# Tuning a minibinder against a molybdopterin oxidoreductase

Our target was a molybdopterin oxidoreductase from Chloroflexota, possibly a single domain of it: MAAEKKHFVCVVCPIGCEIDVVYDGSEIISMEGNKCEKSEEFVRQELIGPMRILTTTVRIQGSRLPVIPVRTDKSVPKRLFPRMMKQLRRIKLQAPVNMLDVVARDVLHTGANIIATRTMLRE

We started from this 77-residue minibinder: QSVLEKLAIKAFKKENPDISIDNVYIFAMKIDKKHYQVIFYVRDSGKQYHYNFKRTGKDEYELIEEPPDGFYYIYKN

Structure prediction before any mutation:
Amino acid sequence: MAAEKKHFVCVVCPIGCEIDVVYDGSEIISMEGNKCEKSEEFVRQELIGPMRILTTTVRIQGSRLPVIPVRTDKSVPKRLFPRMMKQLRRIKLQAPVNMLDVVARDVLHTGANIIATRTMLRE
Amino acid sequence: QSVLEKLAIKAFKKENPDISIDNVYIFAMKIDKKHYQVIFYVRDSGKQYHYNFKRTGKDEYELIEEPPDGFYYIYKN
Repeated sequence: MAAEKKHFVCVVCPIGCEIDVVYDGSEIISMEGNKCEKSEEFVRQELIGPMRILTTTVRIQGSRLPVIPVRTDKSVPKRLFPRMMKQLRRIKLQAPVNMLDVVARDVLHTGANIIATRTMLRE
Repeated sequence: QSVLEKLAIKAFKKENPDISIDNVYIFAMKIDKKHYQVIFYVRDSGKQYHYNFKRTGKDEYELIEEPPDGFYYIYKN
């Protein structure tokens, strides 16, 4: 793969450094313009894309409520959220479901599981 | 009704004046020590709305627009 160049404005510190980066995929080849030690980590995160916990609801039957809140058990790339939502919309759980139960494993090969954040008793 | 849920309902009603609170399910969720989320699920449409809060004291919460990295996401329909 060919090296690419990108320009960033770092938001980690009040200086707002303008940083020029040469990179290949997620590997930084060179970086110029950074003035604070945290700028390298900022650039790495931006090249990979934001990592976030996904929170949402999935369908459940046999309980008083038709949906149960769930979340990923660790941060995943935010760019995958639309695809994760498509998978999660197909799920229909059966009550009871206990808090922290794994409702889907290793979603999109991220190593993250989807876990329930509430107990839902059988109606 | 908790203080957090009351603040979230106020924010929800401001943005969605045409949606009756009787038509939603509300799920308050602790994300970490200082961060909370309240999810509104609209019964008729299945649409979801998320409101994020930073805890600033006992029963004190500040609505935040963008959470820190590794925190959470709102799925906007």

Let's look at the site. The target presented a strand carrying Thr55, Thr56 and Thr57 beside a patch formed by Leu65, Pro66, Val67 and Pro69, with loops and helices nearby. The binder met this surface with three strands, using Tyr25, Phe27 and Met29 from the first, Gln37, Ile39 and Tyr41 from the second, and Gln48 and His50 from the third.

None of these binders was made or assayed; every structure and outcome was computed. Each variant was built on, and compared with, the best design so far, which I'll call the working design.

## Ile39Val

Ile39Val brought a large predicted loss. The binder's Ile39 had rested against target Thr56, whereas valine, one carbon shorter, held no steady contact. The pose shifted, and binder Gln48 lost its hydrogen bond to that threonine. The extra reach of isoleucine probably helped seat the sheet.

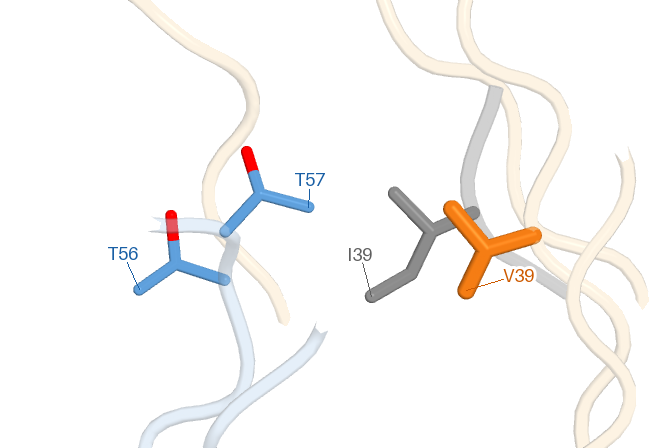
Ile39Val near target Thr56 and Thr57, with the old side chain in gray, the new one in orange and target residues in blue. Dashes in these pictures mark polar contacts in a single prediction; the text counts only contacts that most of the models share.

## Phe27Glu

This variant scored far below the working design. The binder's Phe27 had lain against target Thr57, Leu65, Val67, Pro69 and Arg118; with glutamate, no reliable pose emerged. Even with an arginine nearby, a charge seemed a poor substitute for a ring on this largely nonpolar patch.

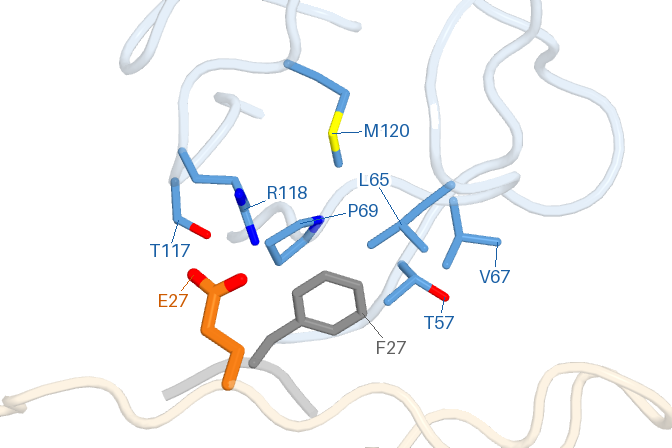
Phe27Glu with target residues including Thr57, Leu65, Val67, Pro69 and Arg118.

## Gln48Ser/His50Leu

Together, Gln48Ser and His50Leu gave a predicted loss. Binder Gln48 had hydrogen-bonded to target Thr56 and Thr57, but serine only grazed Thr57. Leucine leaned on target Thr55 yet could not replace the histidine's bond to its backbone. The pose moved, and either missing polar link may have contributed.

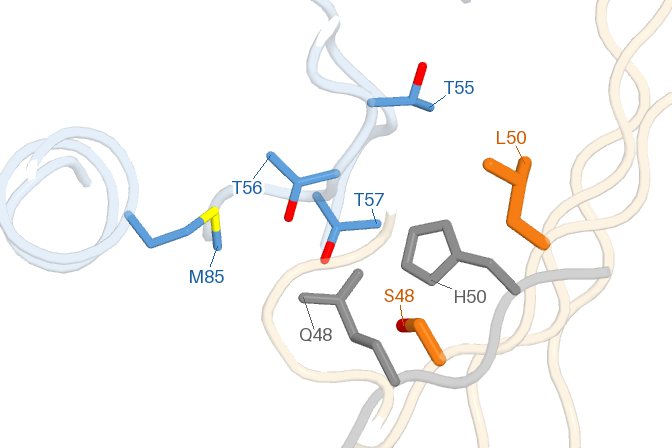
Gln48Ser/His50Leu beside target Thr55, Thr56, Thr57 and Met85.

## Phe27Thr/Tyr41Leu

The predicted loss from Phe27Thr/Tyr41Leu was large. Both of the binder's rings had touched target Val67, with Phe27 covering much of the surrounding patch, and without them the binder could not be placed with confidence. The smaller side chains presumably covered too little, though we couldn't divide the blame.

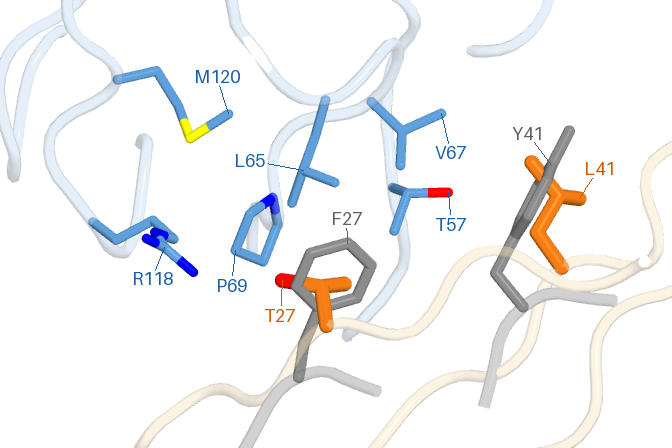
Phe27Thr/Tyr41Leu with target residues including Thr57, Leu65, Val67 and Pro69.

## Ile39Asn/Tyr75Phe

Ile39Asn/Tyr75Phe scored far below the working design. Asparagine gave up the contact with target Thr56, while binder position 75, previously without a steady partner, brushed target Arg89. In the shifted pose, binder Gln37 let go of target Thr55. The earlier valine result made position 39 the likelier culprit.

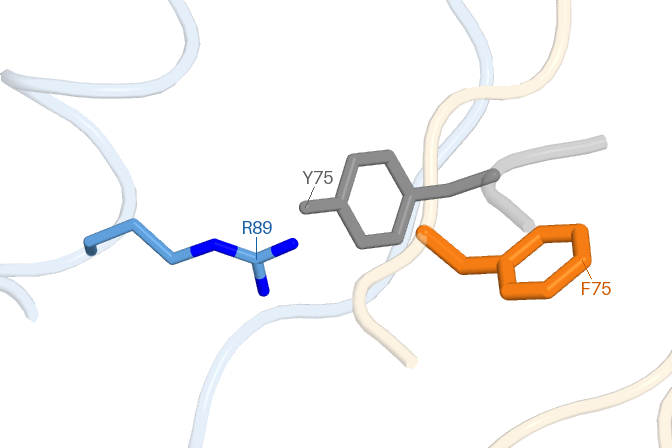
Tyr75Phe near target Arg89, with the old binder laid onto the new pose.

## Gln37Leu/Gln48Arg

Replacing these two glutamines caused a large predicted loss. The binder's Leu37 still touched target Thr55 but could not hydrogen-bond to it. Arg48 bonded to target Thr57 but not Thr56, and binder Ile39 slipped off Thr56 as the pose changed. The threonines apparently preferred a fuller set of polar partners.

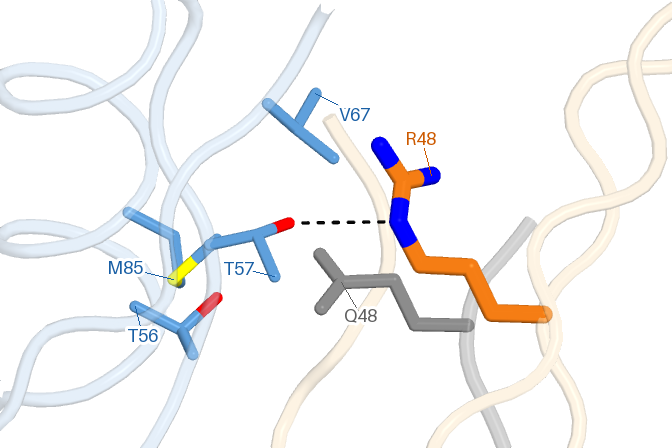
Gln48Arg among target Thr56, Thr57, Val67 and Met85.

## Phe71Leu

Phe71Leu scored about level with the working design, which we kept. The ring, on a binder loop, had only skimmed target Arg52, and leucine found no lasting partner. Although the pose shifted, there seemed to be little to lose here.

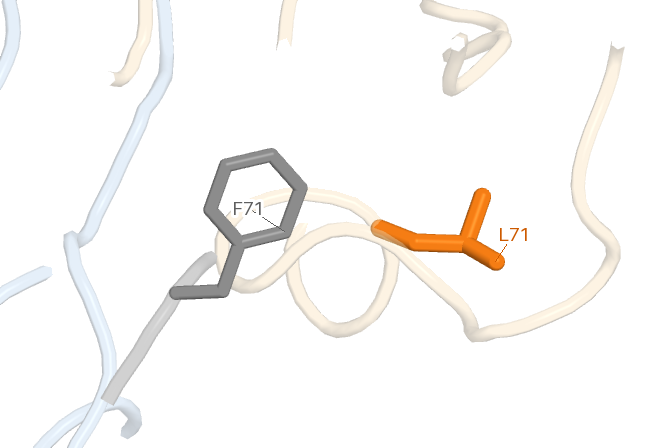
Phe71Leu, with the old binder laid onto the new pose and no target residue close enough to draw.

## Phe71Asp

Phe71Asp produced a predicted gain and became the working design. Aspartate itself only lightly touched target Met51 and Ser75, but in the new pose binder Tyr72 settled on Met51 and binder Tyr41 reached target Thr57. Perhaps an acidic residue suited this exposed loop, near the target's basic side chains, better than a nonpolar one.

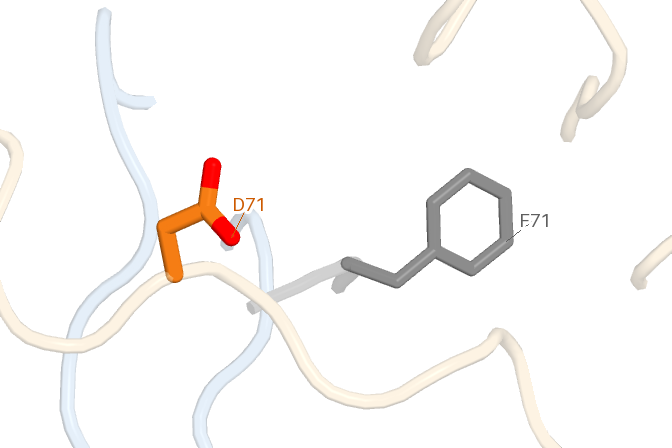
Phe71Asp, with the old binder laid onto the new pose and no target residue within drawing range.

## Ile39Asn/Tyr72Met

With Ile39Asn/Tyr72Met came a large predicted loss. Binder Ile39 had by now been touching target Thr55 and Thr56, and Tyr72 had lain on target Met51; the variant had no dependable pose. Since position 39 had already proved sensitive, this told us little about methionine at 72.

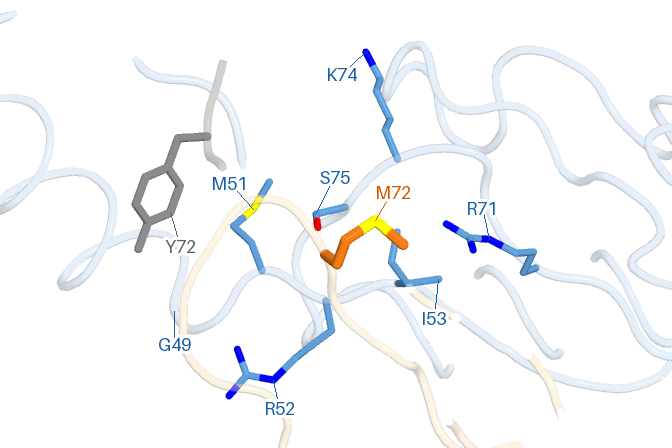
Tyr72Met near target Gly49, Met51, Arg52 and Ser75, with the variant laid onto the earlier design's pose.

## Gln37Asp/Gln48Asn

This pair scored above the working design and was carried forward. The binder's Asp37 kept the hydrogen bond to target Thr55, and Asn48 kept those to Thr56 and Thr57. Bonds from binder positions 48 and 50 to the target's backbone disappeared as the pose shifted, so the contacts alone didn't explain the gain. Shorter polar side chains may have held the same partners with less flexibility to give up.

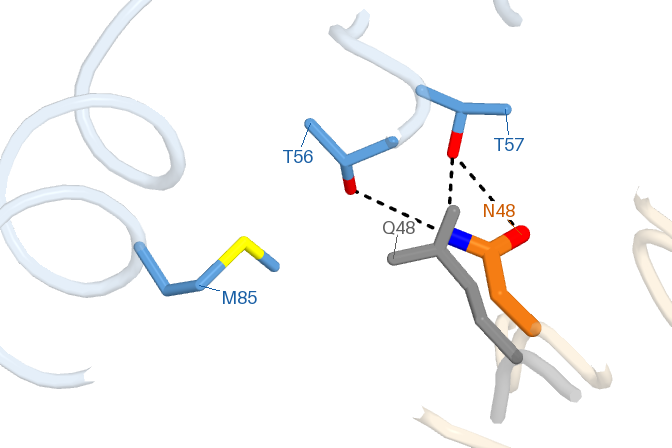
Gln48Asn beside target Thr56, Thr57 and Met85.

## Met29Val/Glu60Lys

Met29Val/Glu60Lys left the prediction essentially unchanged and was not adopted. Like methionine, the binder's Val29 sat against target Thr55, Arg71 and Thr117, although binder His50 lost its hold on Thr55. Position 60 had no steady target contact with either charge. A compact, strand-friendly valine appeared sufficient at 29.

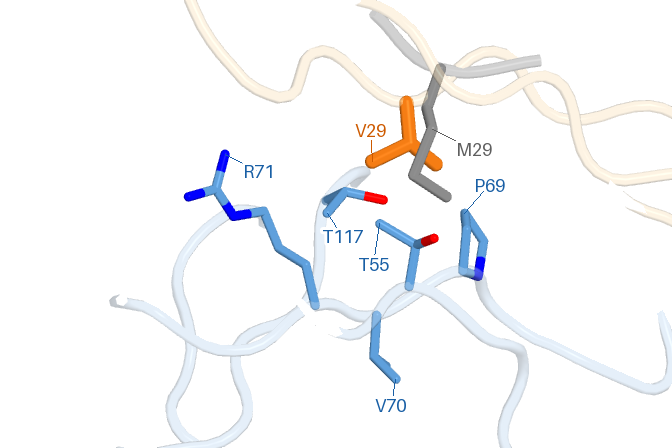
Met29Val with target residues including Thr55, Arg71 and Thr117.

## Asp22Asn

Asp22Asn scored below the working design. Neither side chain on this binder loop held a steady contact with the target, so the interface offered no explanation. Removing the charge might have affected the loop itself or the attraction to a basic target surface.

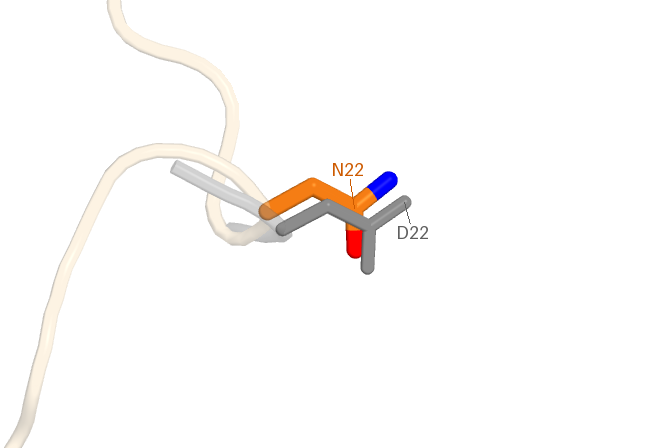
Asp22Asn, with no target residue close enough to draw.

## Asp71Glu

Asp71Glu made no appreciable difference to the prediction, so aspartate stayed. Binder Asp71 had no steady contact in the working design, and the longer glutamate just reached target Met51 and Ser75. That fitted the idea that charge or polarity mattered more here than length.

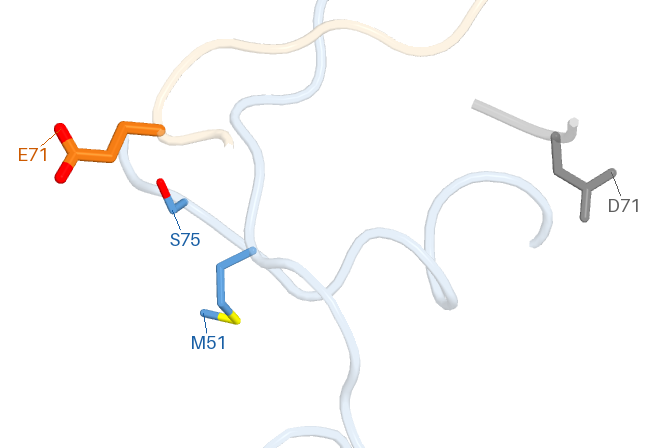
Asp71Glu near target Met51 and Ser75, with the old binder laid onto the new pose.

## Met29Val/Lys30Gln

A predicted gain made Met29Val/Lys30Gln the new working design. Val29 kept methionine's partners, and Gln30 preserved the binder's backbone hydrogen bond to target Arg71. Farther away, binder Tyr72 gained contacts with target Arg44 and Ile48 and a bond to the Gly49 backbone, while binder His50 left target Thr55.

Valine had been neutral in its earlier pairing, which pointed toward Lys30Gln, perhaps through removing a positive charge near the arginine. We never saw that replacement alone, however.

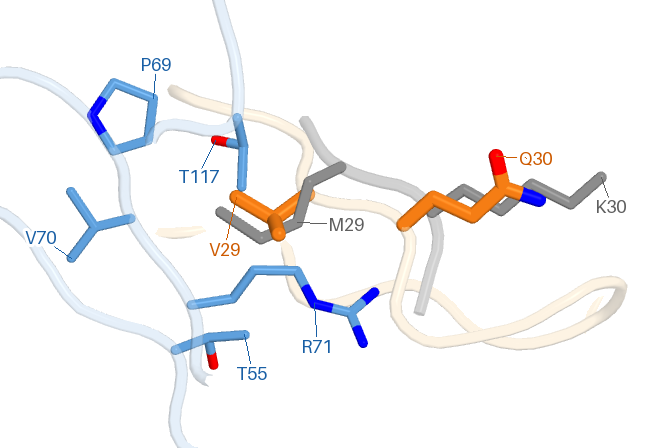
Met29Val/Lys30Gln with target residues including Thr55, Pro69, Arg71 and Thr117.

## His35Glu/Ile74Ser

Here the result was a predicted loss. Binder position 35 had no steady partner before or after, and serine dropped Ile74's faint contact with target Arg44. As the pose moved, binder Asp69 lost its salt bridge to target Arg52, binder Pro67 left the same arginine, and binder Ile31 lost its backbone bond to target Arg71. Either replacement could have acted indirectly.

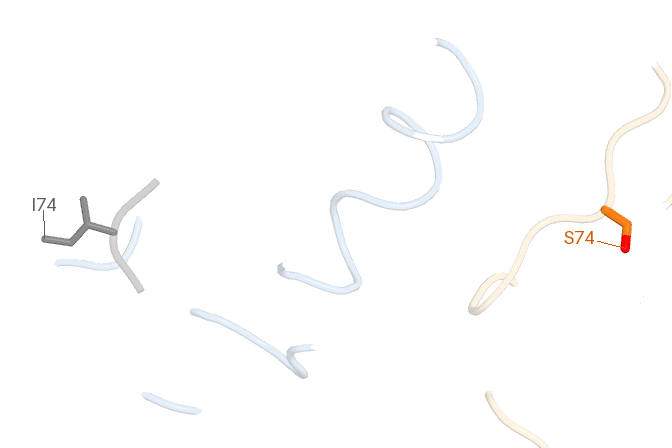
Ile74Ser, with the old binder laid onto the new pose and no target residue near enough to show.

## Phe27Met/Tyr72Asn

Phe27Met/Tyr72Asn scored far below the working design. Methionine still reached target Thr57, Val67 and Pro69 but missed Leu65 and Arg118. Binder Tyr72 had spread across target Arg44, Gln45, Ile48, Gly49 and Met51, and asparagine held none of them. The pose shifted, and both rings had plausibly supplied breadth that their replacements lacked.

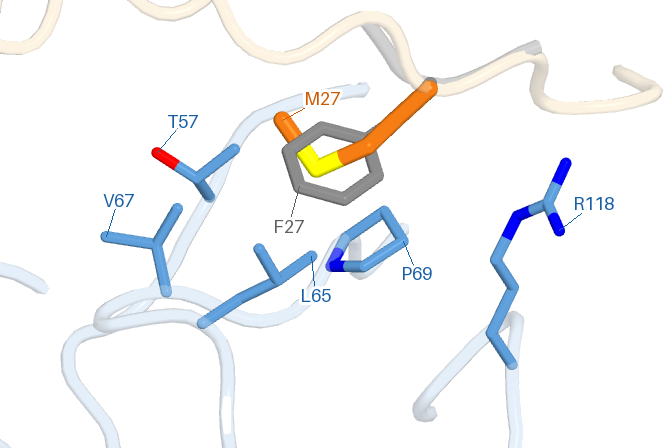
Phe27Met among target Thr57, Leu65, Val67, Pro69 and Arg118.

## Glu60Lys

On its own, Glu60Lys was neutral in the prediction and was not kept. Neither residue, on the binder's fourth strand, engaged the target steadily, which probably explained why reversing the charge mattered so little.

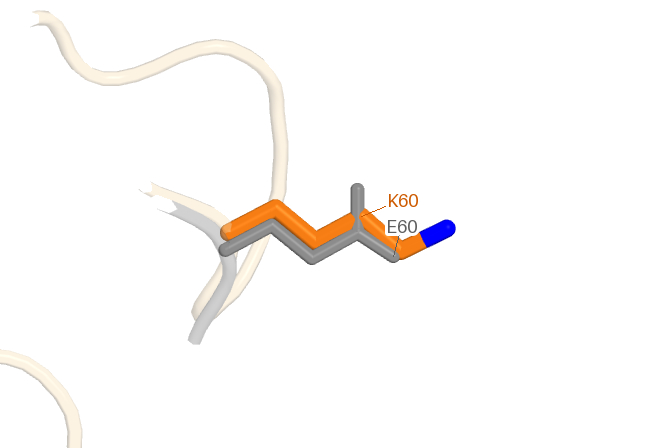
Glu60Lys, with no target residue within drawing range.

## What the predictions favored

The best design combined Met29Val, Lys30Gln, Gln37Asp, Gln48Asn and Phe71Asp, and scored far above the start with a confidently predicted interface: QSVLEKLAIKAFKKENPDISIDNVYIFAVQIDKKHYDVIFYVRDSGKNYHYNFKRTGKDEYELIEEPPDGDYYIYKN

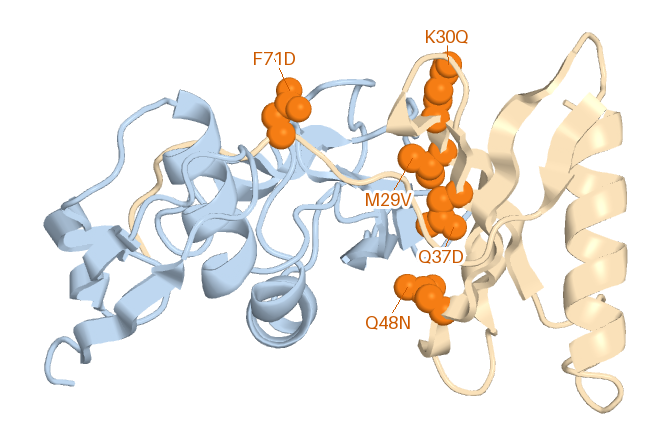
The whole final complex, with the target in pale blue, the binder in pale orange and side chains that differ from the start as orange spheres.

So what did this target want? The predictions favored a nonpolar core with phenylalanine at binder position 27, flanked by Tyr25 and Tyr41, over the target's Leu65 to Pro69 patch. Position 39 did best with isoleucine against target Thr55 and Thr56, while 29 accepted valine or methionine. The target's threonines were best served by short hydrogen-bonding side chains, the binder's Asp37 and Asn48. Binder Gln30 and Ile31 added backbone bonds to target Arg71.

The binder's C-terminal loop supplied a second surface. Its Glu66 and Asp69 formed salt bridges with target Arg52, Tyr72 and Tyr73 covered target Met51, and Tyr75 reached target Ile48 and Arg79, though none of these was varied alone. Binder position 71 favored an acidic residue.

The predictions argued against giving up the ring at binder position 27, shortening Ile39 or making it polar, and neutralizing Asp22. Less directly, from paired replacements, they discouraged removing Tyr72 or weakening the hydrogen bonds to the target's three threonines.